Engineer: The target is a bacterial ACT domain-containing protein: MTRALRFSRVPGSFAISRLAAHAAVPEWALRGLFFSVTSTGEELSIVCAGAQVPAEIVHENGWACLKLHGPFPFSETGILASFVRPLSERAIPIFAVSTFDTDYVLVKEEWVEKAVQALREAGHEEAQGQNP

The starting antibody Fv, numbered sequentially along each chain, is: VH: QVQLVQSGAEVKKPGSSVKVSCEASGVSLDFYFHSWVRQAPGQGLEWMGGILVEEDKTNYAQKFQGRVTITADGLTSTVYMELSRLRSEDTAVYFCARREQPTSESGPFKIIWGQGTMVTVSA VL: DIQMTQSPSSLSASVGDRVTITCRASQSISYGLNWYQQKPGKAPSLLIFSGDYLDSGVPSRFSGSGSGTDFTLTISSLQPEDFATYYCQQSYELPLTFGQGTKVEIK

Backbone model:
């Protein structure tokens, strides 16, 4: 896949938290404009702004979030793969979240400049920041 | 329904150690943060430290660093707090506490507290 | 470490009074604040978590507000069972820290 993708940084610093399987979704997870909650038979996994996560909760802070600019039809293949491949080639760890319209890729904040550079070298374009 | 049952009161001499237990009857220690909090007579609450058993992670308040050790035994579902080099200022009630996680059936978040263990340090 | 400062350290009030207790953090703690009630000889009891959420079974006369550094616990109409000591506690980062407490006494 050689399609050039557009992306931007979602403002804020994010955390990835783990709670017990079948735990109820905590209210702190739902504060803010971006969050993701995944429930499995083995865990409740939460992405949200890191400042909201209680210190007692198992979590990892310091994630920057990159948003792919969609929407992408479900029939279109290789979108996420083509975006994350340059990161993988440079051994940059990621955490991915997919939505109906697009994908979000989290990288540790200490890696975000290297990640953006790798994405540009692969032909992807960082969108100009803009006011809402 | 979870109960935290602590070991009984202790009288100790200065310079010795005390180890207080906190049993979470019949439930796993995993996914829960367990804290130890003390309260000297007529004084406020003081967080001493805590443990995340599944991650084998402890954290201690700076005041107690080097004197406090928090451990857990998953087979007996018991958390322990050991305080060494005891002084008369360590006379206090020692509480264990556990941050619960809600389920669809148990309702909102709760903190469960043990009944407290009086430790008296005197010559 | 994050210092938590409560005000006042004690207060006297009558049944039916509106009581306000404040808590200030030495740095922003977002919404990461709990309020506890403690009666003599008892373990503390959770009232409010995450700044403004009431724990199960806590009467609606209790409310929490604030975020960042400044937080408030309000008892809208004090009842006889509310005479106790109240503590704030930050849960934003380890080590966890308590305020020094506020004793609410009968006038």
């Amino acid at each position: 896949m050689t399609r050039a993708l557009r992306f931007s940084r979602v403002p804020g610093s994010f955390a990835i938290s783990r709670l017990a399987a079948h735990a109820a979704v905590p209210e702190w997870a739902l504060r803010g404009l971006f969050f993701s909650v995944t429930s499995t038979g083995e865990e409740l996994s939460i992405v949200c702004a890191g400042a909201q996560v209680p210190a007692e909760i198992v979590h990892e802070n310091g994630w920057a979030c990159l948003k792919l600019h969609g929407p992408f039809p479900f029939s279109e293949t290789g979108i996420l793969a083509s975006f994350v491949r340059p990161l993988s080639e440079r051994a940059i760890p990621i955490f991915a979240v997919s939505t109906f319209d697009t994908d979000y890729v989290l990288v540790k904040e200490e890696w975000v400049e290297k990640a953006v550079q790798a994405l540009r070298e692969a032909g992807h374009e960082e969108a100009q920041g803009q006011n809402p | 329904q979870v109960q935290l049952v602590q070991s009984g009161a202790e009288v100790k001499k200065p310079g010795s150690s005390v180890k207080v237990s906190c049993e979470a009857s019949g439930v796993s220690l995993d996914f829960y943060f367990h804290s130890w909090v003390r309260q000297a007579p007529g004084q406020g609450l003081e967080w001493m430290g805590g443990i995340l058993v599944e991650e084998d992670k402890t954290n201690y308040a700076q005041k107690f660093q080097g004197r406090v050790t928090i451990t857990a035994d998953g087979l007996t579902s018991t958390v322990y707090m050991e305080l060494s080099r005891l002084r008369s200022e360590d006379t206090a009630v020692y509480f264990c506490a556990r941050r619960e996680q809600p389920t669809s059936e148990s309702g909102p978040f709760k903190i469960i507290w043990g009944q407290g263990t009086m430790v008296t340090v005197s010559a | 470490d994050i210092q938590m400062t409560q005000s006042p350290s004690s207060l006297s009030a009558s049944v039916g009074d509106r009581v306000t207790i404040t808590c200030r953090a030495s740095q922003s703690i977002s919404y990461g604040l709990n309020w506890y009630q403690q009666k003599p000889g008892k373990a503390p009891s959770l009232l409010i978590f995450s700044g403004d959420y009431l724990d199960s079974g806590v009467p609606s006369r209790f409310s929490g507000s604030g975020s960042g550094t400044d937080f408030t616990l309000t008892i809208s109409s004090l009842q006889p069972e509310d005479f106790a000591t109240y503590y704030c506690q930050q849960s934003y980062e380890l080590p966890l820290t308590f305020g020094q407490g506020t004793k609410v006494e009968i006038k």

Analyst: Every structure and binding outcome here is computed rather than measured.

Engineer: The first trial combines heavy-chain Phe33His and Glu54Tyr with light-chain Tyr31Asp and Tyr53Asn. On the target, Phe33 touches Glu56, Glu54 pairs with Arg18, both tyrosines meet Arg31, and Tyr53 also meets Glu27. How is binding affected?

Analyst: Predicted binding drops sharply, with no reliable placement. Losing a salt bridge and aromatic packing together may be too costly.

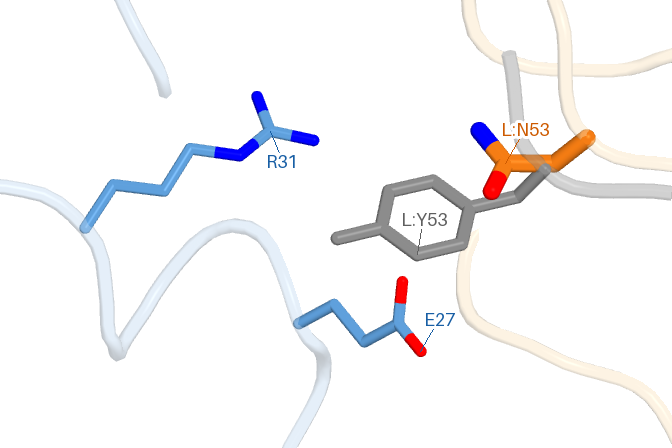
Light-chain Tyr53Asn by target Glu27 and Arg31, with old side chain gray, new orange and target blue. Only one of the repeated predictions is pictured each time, with dashes for its possible hydrogen bonds; the text counts only contacts that most of the models share.

Engineer: Do heavy-chain Phe31Val and light-chain Phe49His and Tyr53Arg hurt? Phe31 covers target Arg18, Leu19 and Ala20, Phe49 grazes Glu27, and Tyr53 meets Glu27 and Arg31.

Analyst: Yes, predicted binding falls and the pose is uncertain. The new arginine might repel target Arg31.

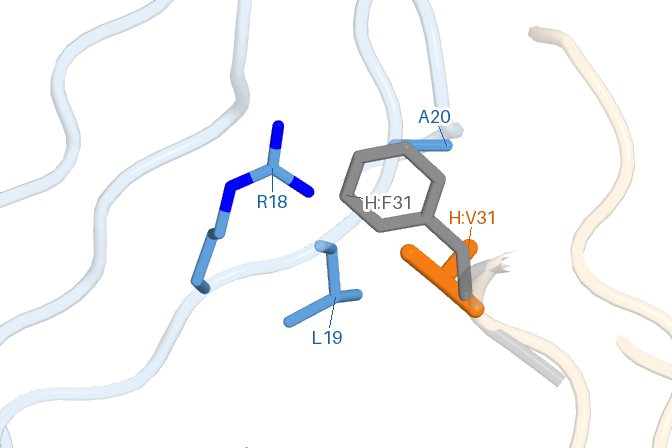
Heavy-chain Phe31Val by target Arg18, Leu19 and Ala20.

Engineer: Heavy-chain Gln101, Phe109 and light-chain Leu96 touch target Leu19, Pro26 and Glu56 respectively. Would Gln101Lys, Phe109Tyr and Leu96Lys improve on the parent sequence?

Analyst: No, a large predicted step backward, without a dependable pose. Burying two lysines could be expensive.

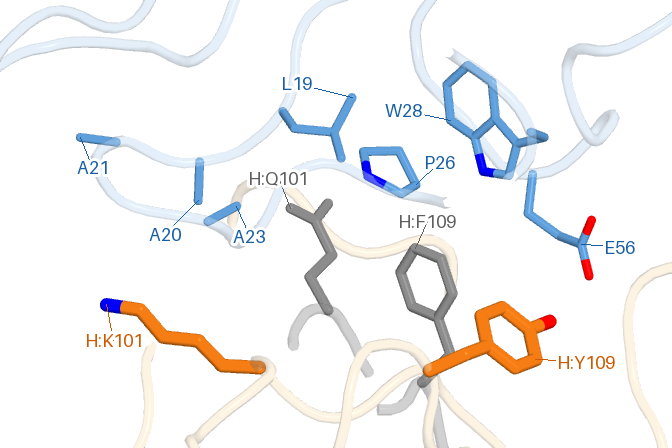
Heavy-chain Phe109Tyr and Gln101Lys overlaid on the parent pose, near target Leu19 and Pro26.

Engineer: Are light-chain Ser50Lys, Tyr53Pro and Ser91Tyr worth it? The serines' backbones hydrogen-bond to target Arg31 and Ala55 respectively, and Tyr53 lies against Glu27 and Arg31.

Analyst: Probably not; binding is predicted to fall steeply. No clear pose emerges, but proline may distort the loop facing target Arg31.

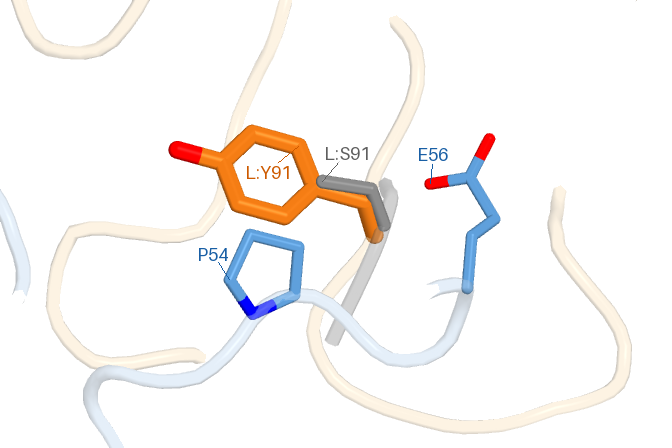
Light-chain Ser91Tyr by target Pro54 and Glu56.

Engineer: Is binding better or worse after heavy-chain Phe33Trp and Glu54Leu with light-chain Ser50Tyr? The originals contact target Glu56, Arg18 and Arg31, in that order.

Analyst: Much worse, by prediction, and the placement is unresolved. Larger rings may crowd the interface, and leucine cannot form a salt bridge.

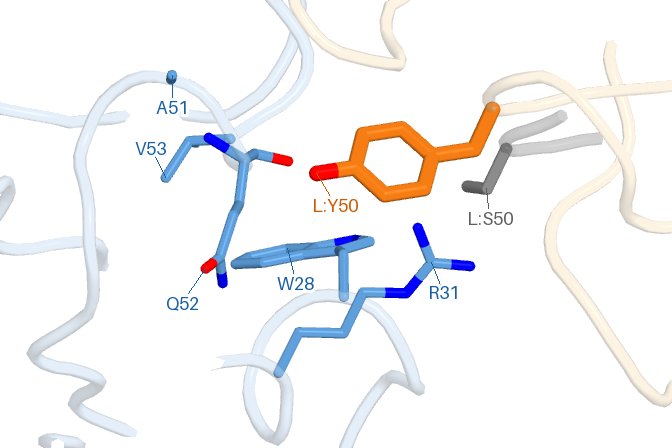
Light-chain Ser50Tyr by target Trp28, Arg31 and Gln52.

Engineer: Heavy-chain Glu54 and Arg99 form salt bridges with target Arg18 and Glu56, while light-chain Glu93 brushes Ala55. Is the effect of Glu54Asp, Arg99Asn and Glu93Trp positive, negative or null?

Analyst: Strongly negative in the prediction, with no trustworthy pose. Both shortened heavy-chain side chains may fall short of the target.

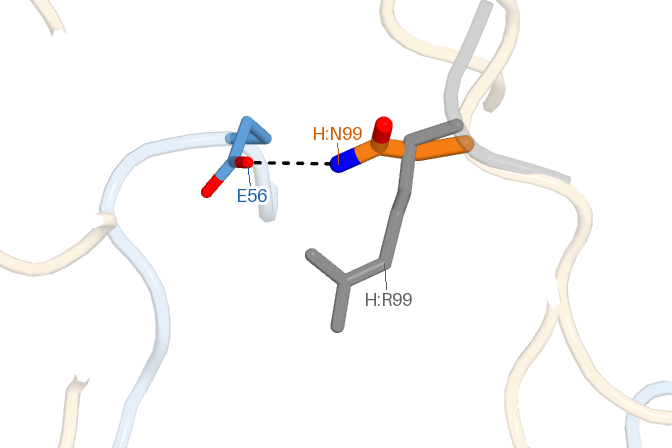
Heavy-chain Arg99Asn by target Glu56.

Engineer: What about heavy-chain Arg99Lys with light-chain Asp52Pro, Tyr53Arg and Leu96Trp? Arg99 and Leu96 contact target Glu56, Asp52 pairs with Arg31, and Tyr53 meets Glu27 and Arg31.

Analyst: Predicted binding goes far down, and no pose is convincing. Target Arg31 loses an acidic partner and gains a positive neighbour, a plausible penalty.

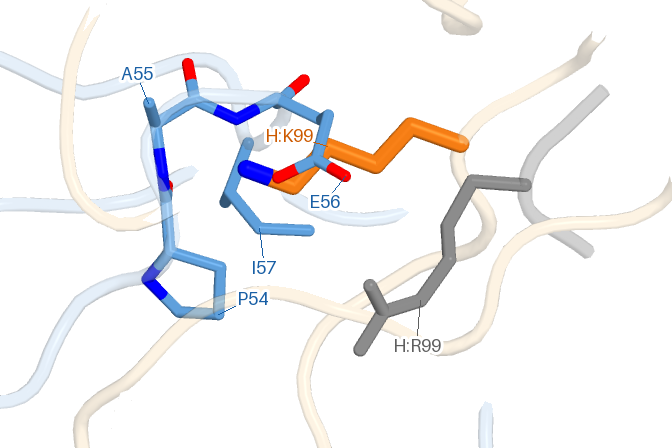
Heavy-chain Arg99Lys overlaid on the parent pose, near target Pro54, Glu56 and Ile57.

Engineer: Do heavy-chain Thr103Arg and Ser104Leu with light-chain Gln89Glu hurt? Thr103 skims target His22 and Ala24, Ser104 skims Ala24, and Gln89 has no stable contact.

Analyst: Yes, badly, according to the prediction. The pose is uncertain, and such faint original contacts don't explain the loss.

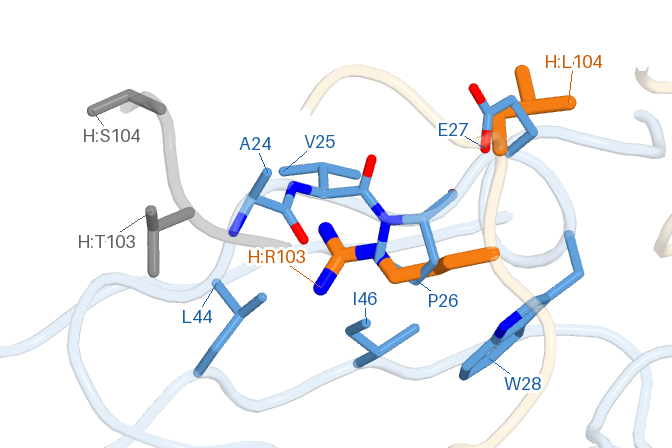
Heavy-chain Thr103Arg and Ser104Leu overlaid on the parent pose, near target Ala24 through Trp28.

Engineer: Would heavy-chain Phe33Ser, Leu52Pro and Thr103Val with light-chain Tyr53Asn be an improvement? Phe33 touches target Glu56, Leu52 touches Val58, Thr103 grazes His22 and Ala24, and Tyr53 meets Glu27 and Arg31.

Analyst: No, a major predicted setback, with no settled pose. Shrinking three packing residues probably removes too much surface.

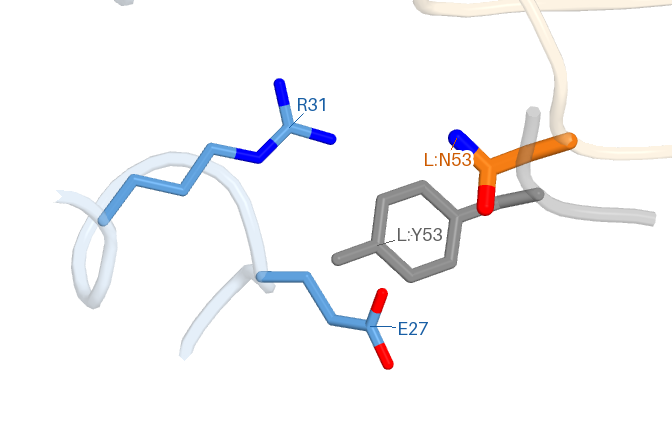
Light-chain Tyr53Asn by target Glu27 and Arg31.

Engineer: Is heavy-chain Glu54Gly worth trying with light-chain Ser30Val, Tyr53Phe and Gln89Asn? Glu54 pairs with target Arg18, Ser30 touches Ala51, Tyr53 meets Glu27 and Arg31, and Gln89 lacks a lasting contact.

Analyst: Probably not; a large loss is predicted, with no credible placement. Every variant replacing heavy-chain Glu54 fares poorly, though that swap never comes alone.

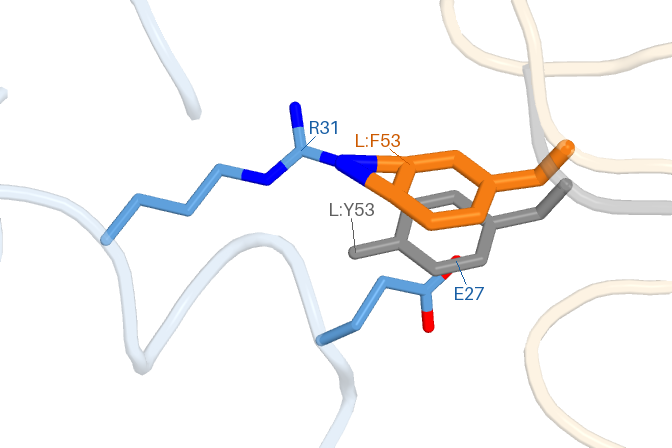
Light-chain Tyr53Phe by target Glu27 and Arg31.

Engineer: Better or worse with heavy-chain Leu52Phe and light-chain Tyr53Phe and Leu94Phe? Leu52 rests on target Val58, Tyr53 on Glu27 and Arg31, and Leu94 on Ala55.

Analyst: Far better, by prediction, so this becomes the parent sequence. Heavy-chain Phe52 spans target Glu56, Ile57 and Val58, while both light-chain rings keep their predecessors' partners. Heavy-chain Pro102 loses packing against target Ala24. Broader nonpolar coverage plausibly helps, though no swap is isolated. Tyr53Phe appears in the previous trial too, so its companions evidently matter.

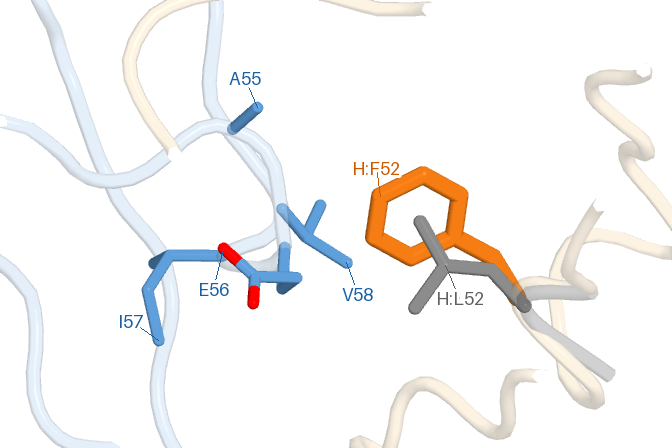
Heavy-chain Leu52Phe by target Ala55 through Val58.

Engineer: What is the effect of heavy-chain Phe31Glu, Arg99Phe and Pro108Thr? Phe31 covers target Arg18, Leu19 and Ala20. Arg99 lies against Pro54 and Glu56, forming a salt bridge with the latter. Pro108 makes no consistent contact.

Analyst: Positive, in the prediction, and all three carry forward. Glu31 keeps only target Ala20, Phe99 presses against Glu56 and Ile57, and Thr108 brushes Glu27. Heavy-chain Pro102 and Phe109 gain target Pro26 and Ile57 respectively. Light-chain Phe49 gains target Pro54, while Ser30 loses a hydrogen bond to Ala51. The salt bridge appears dispensable here, perhaps because a ring supplies packing that asparagine and lysine cannot.

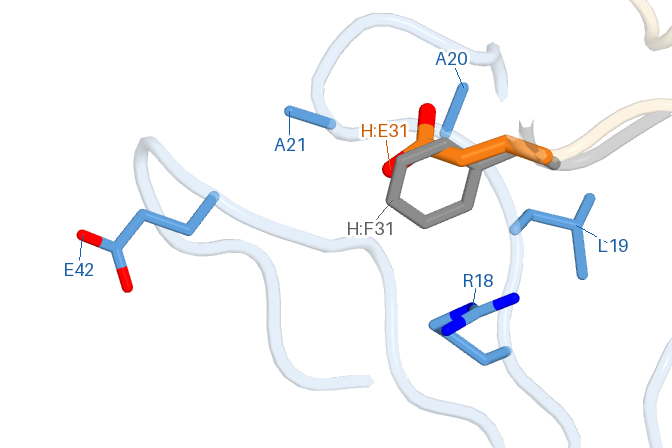
Heavy-chain Phe31Glu by target Arg18, Leu19 and Ala20.

Engineer: How do heavy-chain Glu105Gly and Phe109Thr with light-chain Asp55Glu and Ser91His affect binding? Phe109 touches target Pro26, Trp28 and Ile57, and Ser91 bonds backbone to backbone with Ala55. The other two have no steady partner.

Analyst: Predicted binding goes up, making this the parent sequence. Light-chain His91 keeps the backbone bond and adds target Pro54, while light-chain Glu55 and heavy-chain Gly105 stay unengaged. Heavy-chain Thr109 merely grazes target Trp28, but Gly107 gains a backbone bond with Glu27, and Phe99 reaches Pro54. Light-chain Phe53 picks up target Trp28, and heavy-chain Glu55 loses Val58. A less bulky, more flexible heavy-chain loop may settle closer.

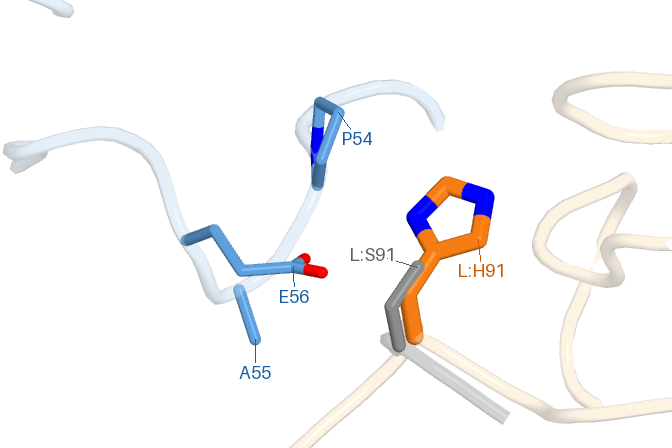
Light-chain Ser91His by target Pro54, Ala55 and Glu56.

Engineer: Do heavy-chain Tyr32Phe and Pro102Asp with light-chain Ser50Arg hurt? Tyr32 skims target Ala20, Pro102 touches Ala24 and Pro26 with a backbone bond to Ala24, and Ser50 hydrogen-bonds to Arg31.

Analyst: Yes, predicted binding weakens, so the parent sequence stays. Phe32 loses contact and Asp102 keeps only the backbone bond. Arg50 pairs with target Glu27 and engages Trp28 and Gln52, but sits near the like-charged Arg31. Despite some gains elsewhere, heavy-chain Gly107 loses its backbone bond, and light-chain Phe49 and Phe53 lose target Pro54 and Trp28. Repulsion and lost packing may outweigh the new salt bridge.

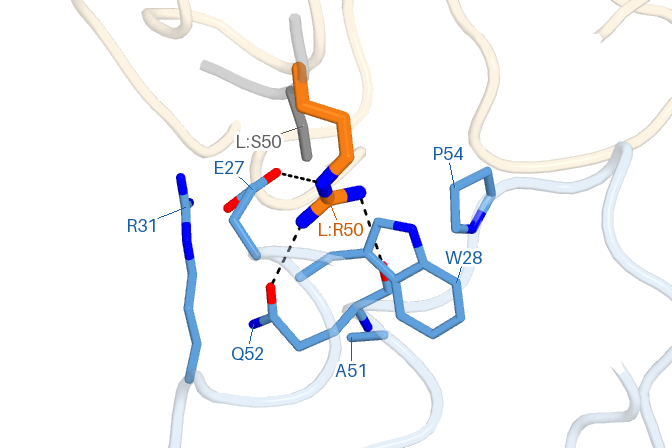
Light-chain Ser50Arg by target Glu27, Trp28, Arg31 and Gln52.

Engineer: Would heavy-chain Pro102Leu and Thr108Arg with light-chain Ser30Ala improve matters? Pro102 holds target Ala24 and Pro26, Thr108 brushes Glu27, and Ser30 touches Ala51.

Analyst: No, a predicted step backward. Arg108 and Ala30 keep those contacts, but Leu102 retains only the backbone bond to target Ala24. Heavy-chain Glu55, Gln101 and Gly107 lose their bonds to target Arg18, Ala20 and Glu27 respectively. Both proline replacements lose packing and the Gly107 bond, suggesting that proline shapes this loop.

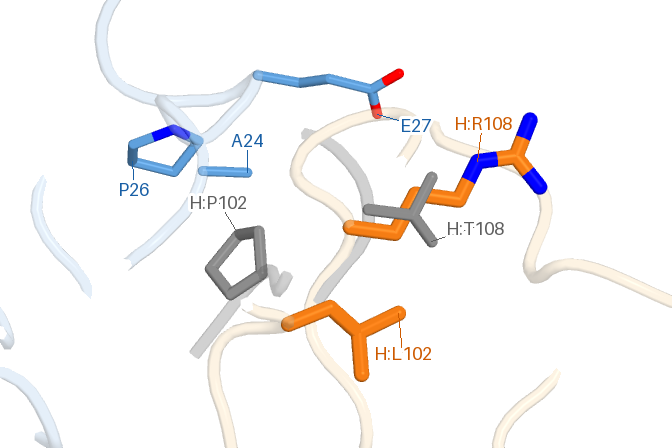
Heavy-chain Pro102Leu and Thr108Arg by target Ala24, Pro26 and Glu27.

Engineer: Which design is best overall?

Analyst: The one from the thirteenth trial, predicted to bind far better than the start, with a confident interface: VH: QVQLVQSGAEVKKPGSSVKVSCEASGVSLDEYFHSWVRQAPGQGLEWMGGIFVEEDKTNYAQKFQGRVTITADGLTSTVYMELSRLRSEDTAVYFCARFEQPTSGSGTTKIIWGQGTMVTVSA VL: DIQMTQSPSSLSASVGDRVTITCRASQSISYGLNWYQQKPGKAPSLLIFSGDFLESGVPSRFSGSGSGTDFTLTISSLQPEDFATYYCQQHYEFPLTFGQGTKVEIK

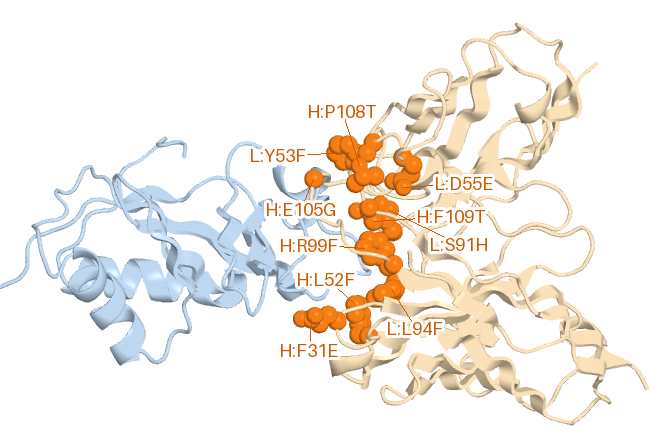
The final complex, target pale blue and binder pale orange, with changed side chains as orange spheres.

Engineer: What does this target want from a binder?

Analyst: The predictions favor rings over target Pro54 through Val58: heavy-chain Phe33, Phe52 and Phe99, and light-chain Phe49, His91 and Phe94. Target Arg31 suits light-chain Asp52, a small Ser50, and aromatics at 31 and 53. Target Arg18 suits an acidic partner, finally heavy-chain Glu55. Heavy-chain Gln101, Pro102 and Gly107 bond to the target backbone at Ala20, Ala24 and Glu27.

They disfavor positive charge beside target Arg31, prolines at the contacting loop positions tried, and replacing heavy-chain Phe33, Glu54 or Pro102. Since the swaps always come in groups, each preference remains an inference.